# Fitting a Minibinder to a Fungal CENP-V/GFA Protein

A phenylalanine sits on a loop of our target, with a second phenylalanine just before it and a lysine and an arginine close behind. That oily and positively charged stretch belongs to a CENP-V/GFA domain-containing protein from Colletotrichum, and the sequence here may cover just one domain.

Target: MSDTLACQTLINGSCLCGAVKYTIAGGYALTVLCHCNSCRKFTGSSFGANSLVDRAADLTGLVVNQNLTVHDLESKISVYTASTAESGTSLARSFCSACGSSLFVANNALPNQVAVTSGSMDNVQGGHDADNDKMWKPKLEFFCKRKATWLATEGTVQRDSM

The binder has 71 residues and three helices.

Starting binder: GKSKNMTYKEIMELAEERMEEAIENNSGASFDDKMVVAAEAAEEVADEYDADEEAILWEFLKVILEEKESQ

Predicted structure:
Amino acid sequence: MSDTLACQTLINGSCLCGAVKYTIAGGYALTVLCHCNSCRKFTGSSFGANSLVDRAADLTGLVVNQNLTVHDLESKISVYTASTAESGTSLARSFCSACGSSLFVANNALPNQVAVTSGSMDNVQGGHDADNDKMWKPKLEFFCKRKATWLATEGTVQRDSM
Amino acid sequence: GKSKNMTYKEIMELAEERMEEAIENNSGASFDDKMVVAAEAAEEVADEYDADEEAILWEFLKVILEEKESQ
């Protein structure tokens, strides 16, 4: 009996070669475009697009259920961890070692959250490709001073006075 | 003005303080507008102190999640 069918939207994702697959069962908090150098280097693109997945607490206040399920049967996930000794904060960047796809960013300071690269999302289970566009549509852009001058983005919340 | 010798932790605390002030100065605004003013405050700190932008982004996410829960 699948616990995913009656009450949750499922989003499937994968790395380029398919060795790593994942499912997100609800819990989206925010999708962000980020133009910082770290996001550019992690994605190999002019920006990063990440969806923050909330490992949402249930209504009883019990242990938070995992909204992200990862299948990595061939153990292809590698993690690059960057730590700041001053704060004790660490960022764990997960990617496929076989094909190089950037997949996840986790921060030990926000243990109930995981950032998932929007470009690794394949589809909403039982939906259409257009449903993915609505789900990961970025709401906010960060560090626009680093944004490529040739790049225009829509649908993000920004102040007009830029 | 501000010293470029501020510690990493002091810069993150300043970013949090400025974001919270921006949100408070816009207490009647929508959540989306509060996010925008908080993001601008965070980016200003990152510029002023040549701060770690990724750390600033995560500090912003922490502040915004706290604000969302308070509503």

Every structure and binding effect here comes from computation, and none has been measured in a lab. Each mutant is built on and compared with the baseline, meaning the best design so far, and replaces it only if predicted to improve on it.

## 1. Position 54

Problem: What happens if we mutate E to R at position 54, in the binder's third helix?

Solution: The mutation is predicted to weaken binding. Both side chains rest against the target's S38 and L91, but E54 also forms a salt bridge with its R93. Arginine puts a positive charge beside another positive charge, the likely source of the penalty.

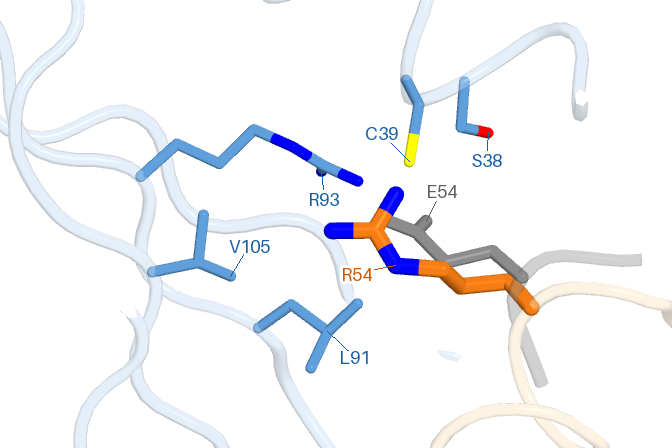
E to R at position 54 near target S38, L91 and R93, with the old side chain gray, the new one orange and target residues blue. Throughout, dashed lines are the polar contacts of just the one model drawn; a bond that most other predictions lack is treated as absent in the text.

## 2. Positions 56 and 60

Problem: How does the third helix respond to I to H at position 56 and F to L at position 60?

Solution: Predicted binding weakens sharply, and the mutant cannot be placed reliably on the target. In the baseline, I56 lies against the target's F143, and F60 against its L140 and F142. A more polar side chain and a smaller one may cover this oily patch poorly, though their effects cannot be separated.

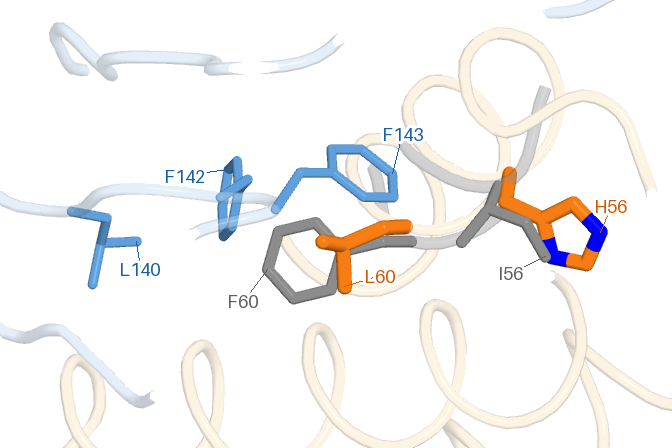
I to H at position 56 and F to L at position 60, with target L140, F142 and F143.

## 3. Position 53

Problem: What does E to F at position 53, early in the third helix, do?

Solution: It is predicted to weaken binding. The ring touches the target's F143 and R146, as glutamate does, but cannot keep the salt bridge to R146. Binder E43 and I56 also lose their packing against F143. Even beside an aromatic neighbor, charge seems more useful here than a ring.

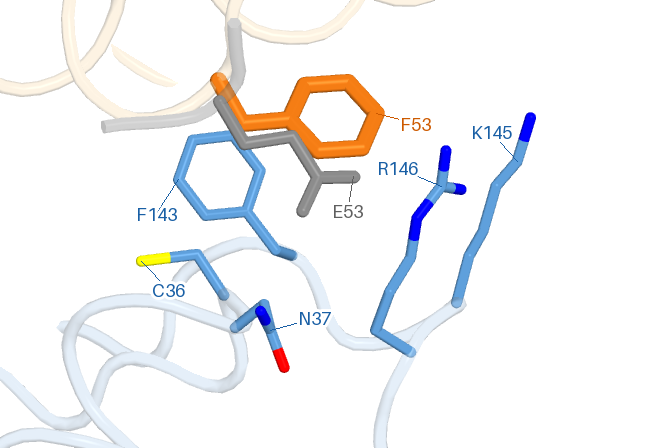
E to F at position 53, with target F143, K145 and R146.

## 4. Position 43

Problem: What follows from E to W at position 43, in the second helix?

Solution: The model predicts weaker binding. E43 sits against the target's F142 and F143 and hydrogen bonds to the F143 backbone. Tryptophan keeps F142 and reaches V157, Q158, R159 and M162, but gives up F143, while binder E40 loses its salt bridge to target R159. The new surface apparently cannot repay the lost polar contacts.

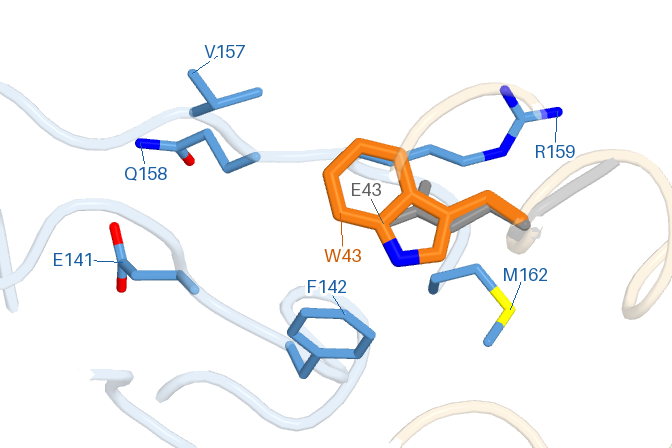
E to W at position 43, with the old binder overlaid on the new pose near target F142, V157, R159 and M162.

## 5. Positions 53 and 60

Problem: What if we pair E to Q at position 53 with F to L at position 60?

Solution: Together they are predicted to weaken binding. Q53 hydrogen bonds to the target's R146, but the salt bridge is gone, and L60 has no lasting hold where F60 met target L140 and F142. The binder shifts, and its E43 loses the bond to the target's F143 backbone. Either mutation could be responsible.

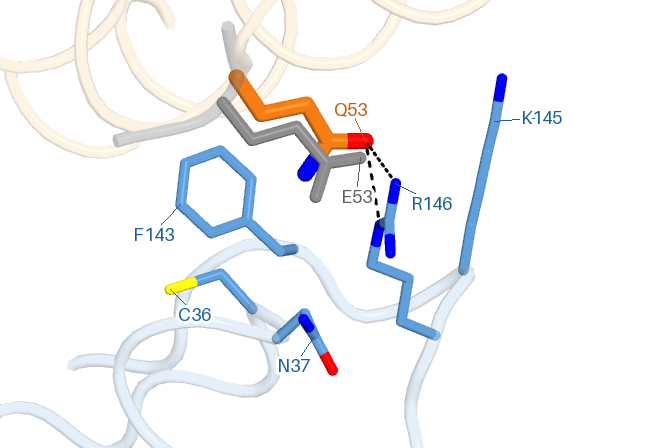
E to Q at position 53, with target C36, F143 and R146.

## 6. Position 62

Problem: What is the effect of K to P at position 62, within the third helix?

Solution: Binding is expected to weaken. Proline still touches the target's L110, as lysine does, but it lacks the backbone NH that a helix uses for hydrogen bonding. A disturbed helix would fit the changes nearby: binder W58 and L65 find new partners, while I56 leaves target F143.

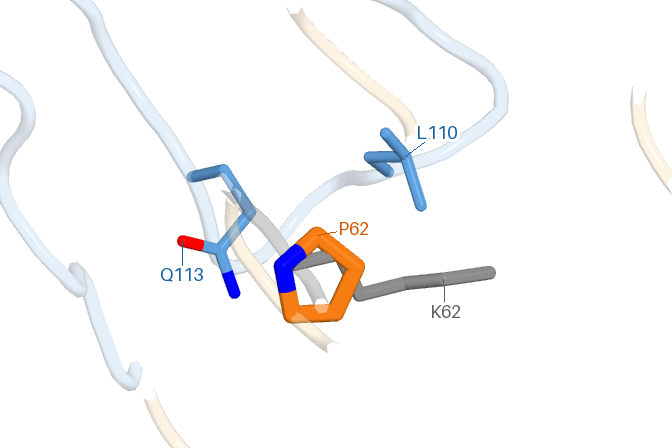
K to P at position 62, with the old binder overlaid on the new pose near target L110 and Q113.

## 7. Position 47

Problem: How does D to Y at position 47, late in the second helix, fare?

Solution: Predicted binding is essentially unchanged, so D47 stays. Its salt bridge to the target's K145 gives way to tyrosine packing against F143, K145 and M162, plus a hydrogen bond to the K145 backbone. The trade appears about even.

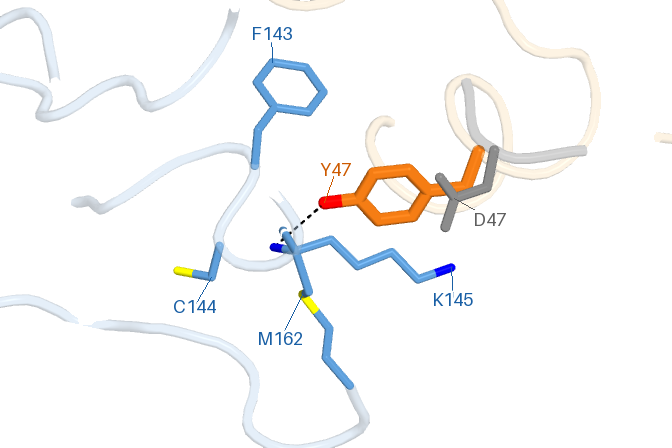
D to Y at position 47, with target F143, K145 and M162.

## 8. Positions 42 and 54

Problem: What comes of A to R at position 42, in the second helix, plus E to D at position 54?

Solution: The pair is predicted to weaken binding greatly, leaving no trustworthy pose. A42 has no stable target contact, while E54 pairs with the target's R93. Aspartate keeps the charge but may fall short of that partner, or the long arginine at 42 may not fit. This mutant cannot tell us which.

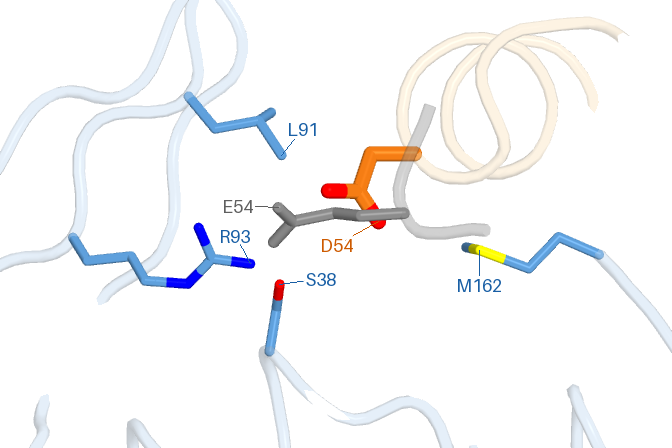
E to D at position 54, with target S38, L91 and R93.

## 9. Positions 43, 53, 58 and 62

Problem: What if we combine E to F at position 43, E to S at position 53, W to I at position 58 and K to M at position 62?

Solution: Computed binding is far weaker, and the binder's placement becomes uncertain. The mutations remove the side chains that bond to the target's F143 backbone and R146. They also shrink W58, which spans target L91, V105, N107 and L110, and replace K62 beside L110. No single change can be blamed.

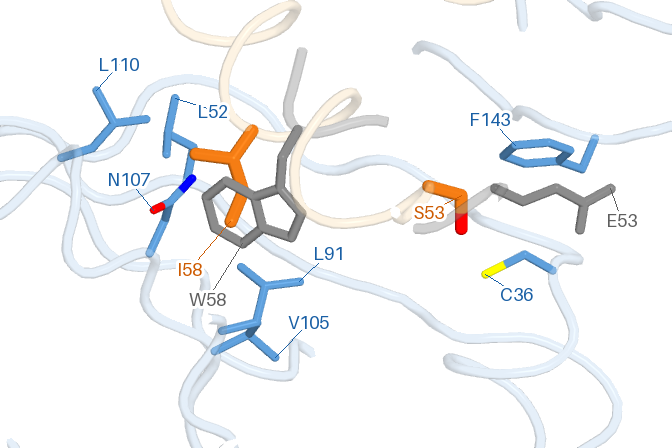
W to I at position 58 and E to S at position 53, with target L91, V105, N107, L110 and F143.

## 10. Positions 8 and 35

Problem: What do Y to F at position 8, in the first helix, and M to E at position 35, in the second, do together?

Solution: They are predicted to strengthen binding, and this mutant becomes the baseline. F8 stays against the target's E86 and S87 but leaves T84. Position 35 trades packing on target L30 for a salt bridge with K139. That charge pair is a plausible source of the gain, although neither mutation is tested alone.

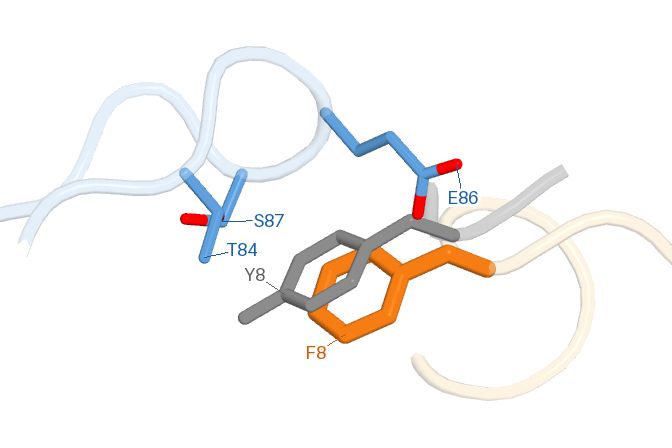
Y to F at position 8, with target T84, E86 and S87.

## 11. Positions 8, 39, 43 and 54

Problem: How does the binder take F to W at position 8, A to I at position 39, E to K at position 43 and E to K at position 54?

Solution: Predicted binding drops steeply, with no dependable pose. K54 replaces the partner of the target's R93 with a positive charge, echoing mutant 1. Position 43 also reverses charge beside target F143, and larger side chains may crowd E86 and S87 at position 8 or F142 at position 39. Any of these could contribute.

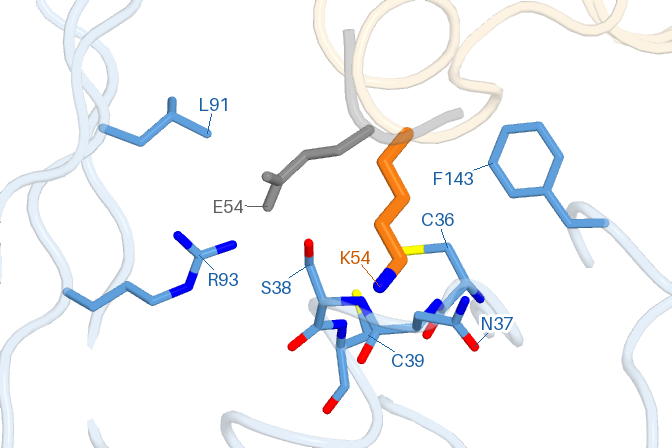
E to K at position 54, with the mutant overlaid on the earlier pose near target S38, L91 and R93.

## 12. Positions 33, 36, 40 and 43

Problem: What happens along the second helix with D to E at position 33, V to F at position 36, E to R at position 40 and E to N at position 43?

Solution: The set is predicted to strengthen binding, and all four mutations enter the baseline. V36 only grazes the target's L140 by this stage, whereas F36 packs against its D160. N43 keeps the bond to the target's F143 backbone without needing a charge. Positions 33 and 40 make no firm contact before or after.

Elsewhere, binder A39 gains target L140, A46 gains F143, and D50 forms a salt bridge with R146. The helix may simply sit better, and the credit belongs to the group.

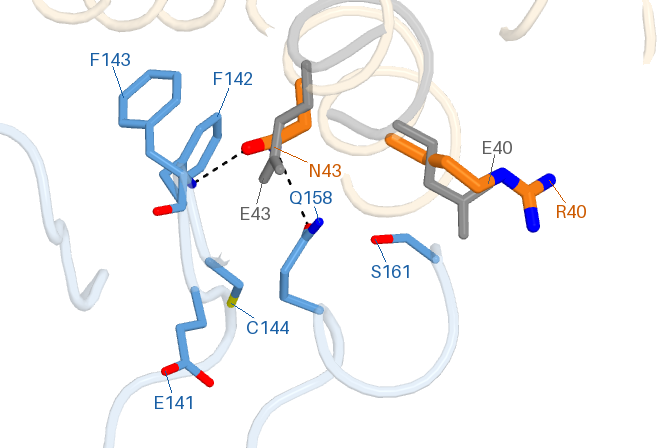
E to N at position 43 and E to R at position 40, with target F142, F143 and Q158.

## 13. Position 62

Problem: What does K to R at position 62 change?

Solution: Binding is predicted to stay about the same, and K62 remains. Both long, positive side chains lie against the target's L110. Unlike proline, both suit a helix, which may explain the tolerance.

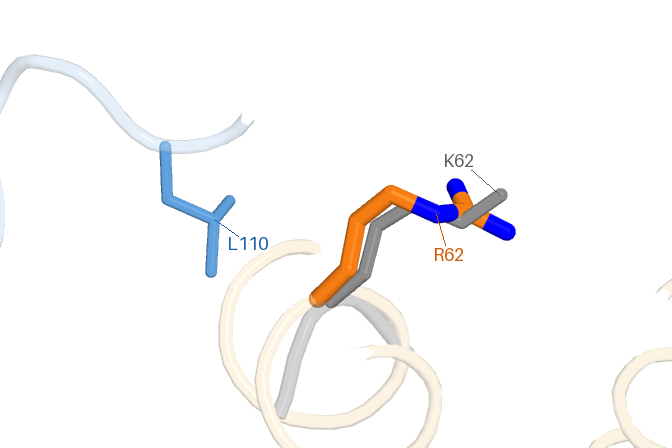
K to R at position 62, with target L110.

## 14. Positions 3, 25, 68 and 70

Problem: What about S to K at position 3, N to D at position 25, K to R at position 68 and S to A at position 70?

Solution: The prediction barely moves, so none is kept. Positions 3, 25 and 70 have no regular target partner. Near the end of the third helix, position 68 swaps packing on the target's Y28 for a salt bridge with its D54. Meanwhile, binder D50 loses its bridge to target R146, and binder K2 nears the like-charged target K145. These effects may cancel.

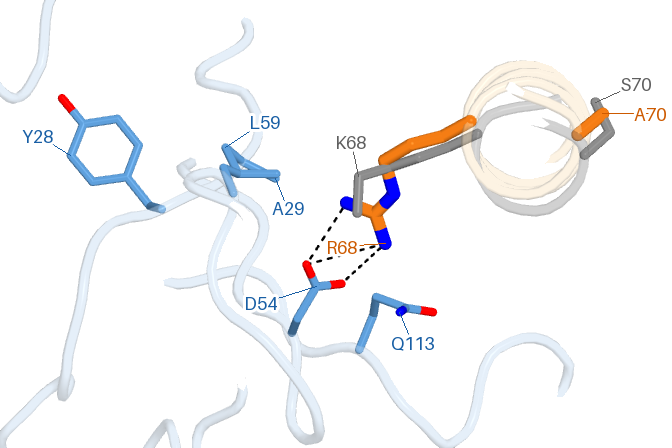
K to R at position 68 and S to A at position 70, with target Y28 and D54.

## 15. Position 53

Problem: What is the result of E to K at position 53?

Solution: This mutation is predicted to weaken binding severely. Lysine keeps the packing against the target's C36, F143 and R146, but now meets R146 with a like charge. Binder D50 loses its bridge to that arginine too. Repulsion probably explains why this costs more than neutral phenylalanine does in mutant 3.

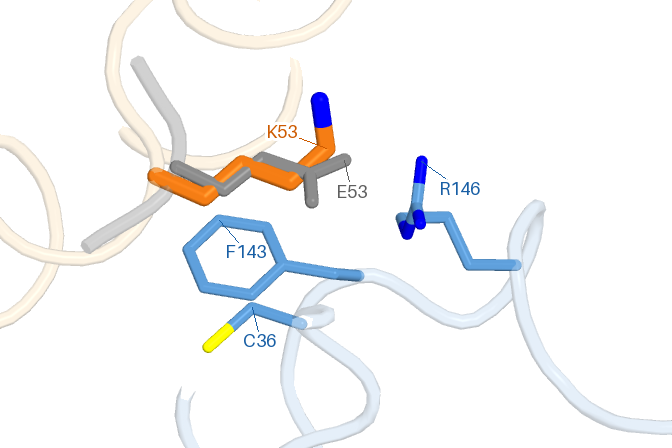
E to K at position 53, with target C36, F143 and R146.

## 16. Position 61

Problem: How does L to F at position 61, in the third helix, play out?

Solution: The model predicts stronger binding, and F61 joins the baseline. Leucine reaches only the target's L52, while phenylalanine also covers L30 and V32. Binder W58 gains target L52 and A115 as well. The larger ring seems to fill hydrophobic space on the target's strands that leucine leaves open.

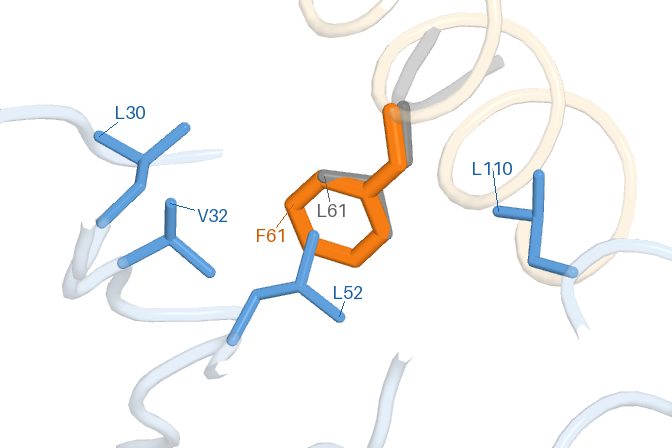
L to F at position 61, with target L30, V32 and L52.

## 17. Position 43

Problem: What happens with N to K at position 43?

Solution: Binding is predicted to weaken. Lysine keeps the target's F142, but loses M162 and hydrogen bonds to the backbone of E141 instead of F143. Binder E53 also leaves target C36. Both E and N bond to the F143 backbone while W and K do not, suggesting that this particular bond matters.

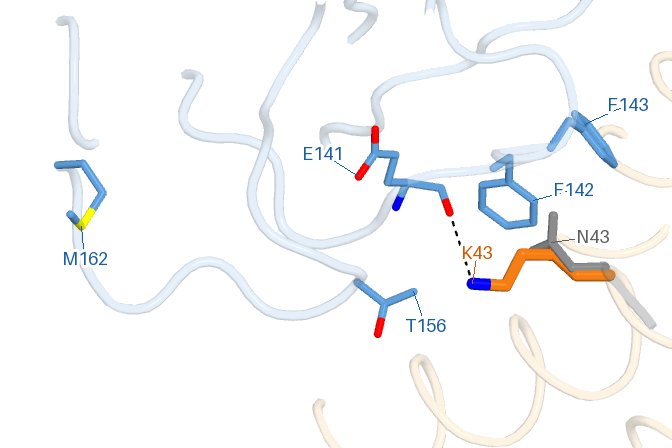
N to K at position 43, with target E141, F142, F143 and M162.

## 18. Positions 8, 36, 40 and 68

Problem: What follows from F to R at position 8, F to E at position 36, R to V at position 40 and K to F at position 68?

Solution: Much weaker binding is predicted. In the current baseline, F36 nestles among the target's L140, V157, R159 and M162. E36 keeps only a salt bridge to R159, and binder E33 loses its own bridge there. R8 leaves target E86, F68 leaves target Y28, and V40 loses a faint touch on M162. Lost packing is a plausible cause, though it cannot be pinned on one mutation.

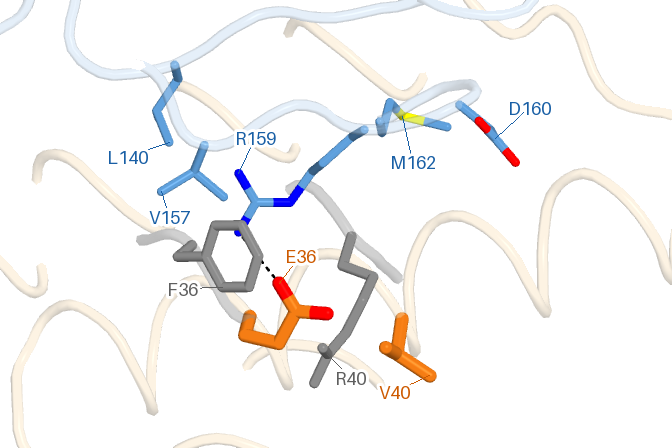
F to E at position 36 and R to V at position 40, with target L140, V157, R159 and M162.

## 19. Positions 35 and 39

Problem: What do E to N at position 35 and A to V at position 39 do?

Solution: They are predicted to weaken binding substantially. N35 touches the target's L140 but gives up E35's salt bridge to K139 and hydrogen bond to Y28. V39 meets target L140 and F142 just as alanine does, yet its branching may crowd them, since binder N43 loses F142. Lost charge, extra bulk or both could be at work.

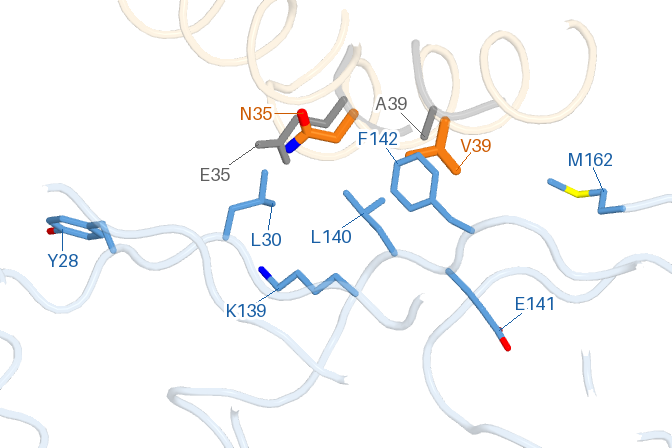
A to V at position 39 and E to N at position 35, with target Y28, K139, L140 and F142.

## What this target wants

Mutant 16 is the best design, with a confidently modelled interface and much stronger predicted binding than the start. It carries the new residues F8, E33, E35, F36, R40, N43 and F61.

Final binder: GKSKNMTFKEIMELAEERMEEAIENNSGASFDEKEFVAARAANEVADEYDADEEAILWEFFKVILEEKESQ

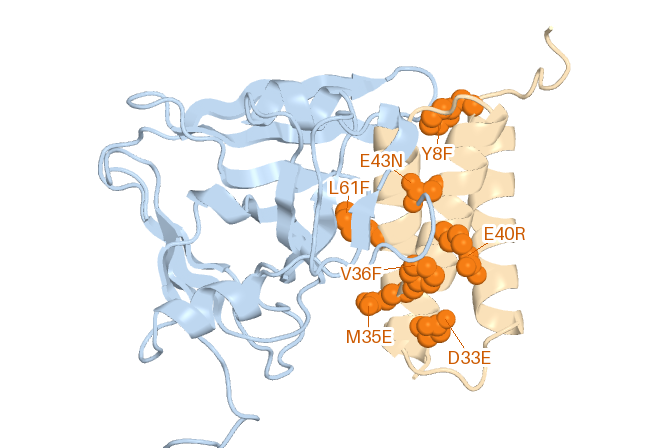
The final complex, with the target pale blue, the binder pale orange and side chains that differ from the start as orange spheres.

The predictions favor a hydrophobic core on the binder's third helix. I56 and L57 cover the target's F143, F60 meets its L140 and F142, and W58 spreads over L91, V105 and L110. At binder position 61, phenylalanine is preferred to leucine against target L30, V32 and L52. The second helix adds F36 and the small A39, though the evidence for those comes only from combined mutations.

Around that core, the predictions favor acidic side chains facing the target's positive charges: binder E53 for R146, E54 for R93 and, less certainly, E35 for K139. Position 43 seems best served by a side chain that bonds to the target's F143 backbone, as N and E do. There is some latitude for D or Y at position 47, and K or R at position 62.

The changes to avoid, by these predictions, are positive charge at binder positions 53 and 54, W or K at 43, and proline at 62. Shrinking the core's aromatic side chains also looks risky, as every mutant that does so is predicted to weaken binding.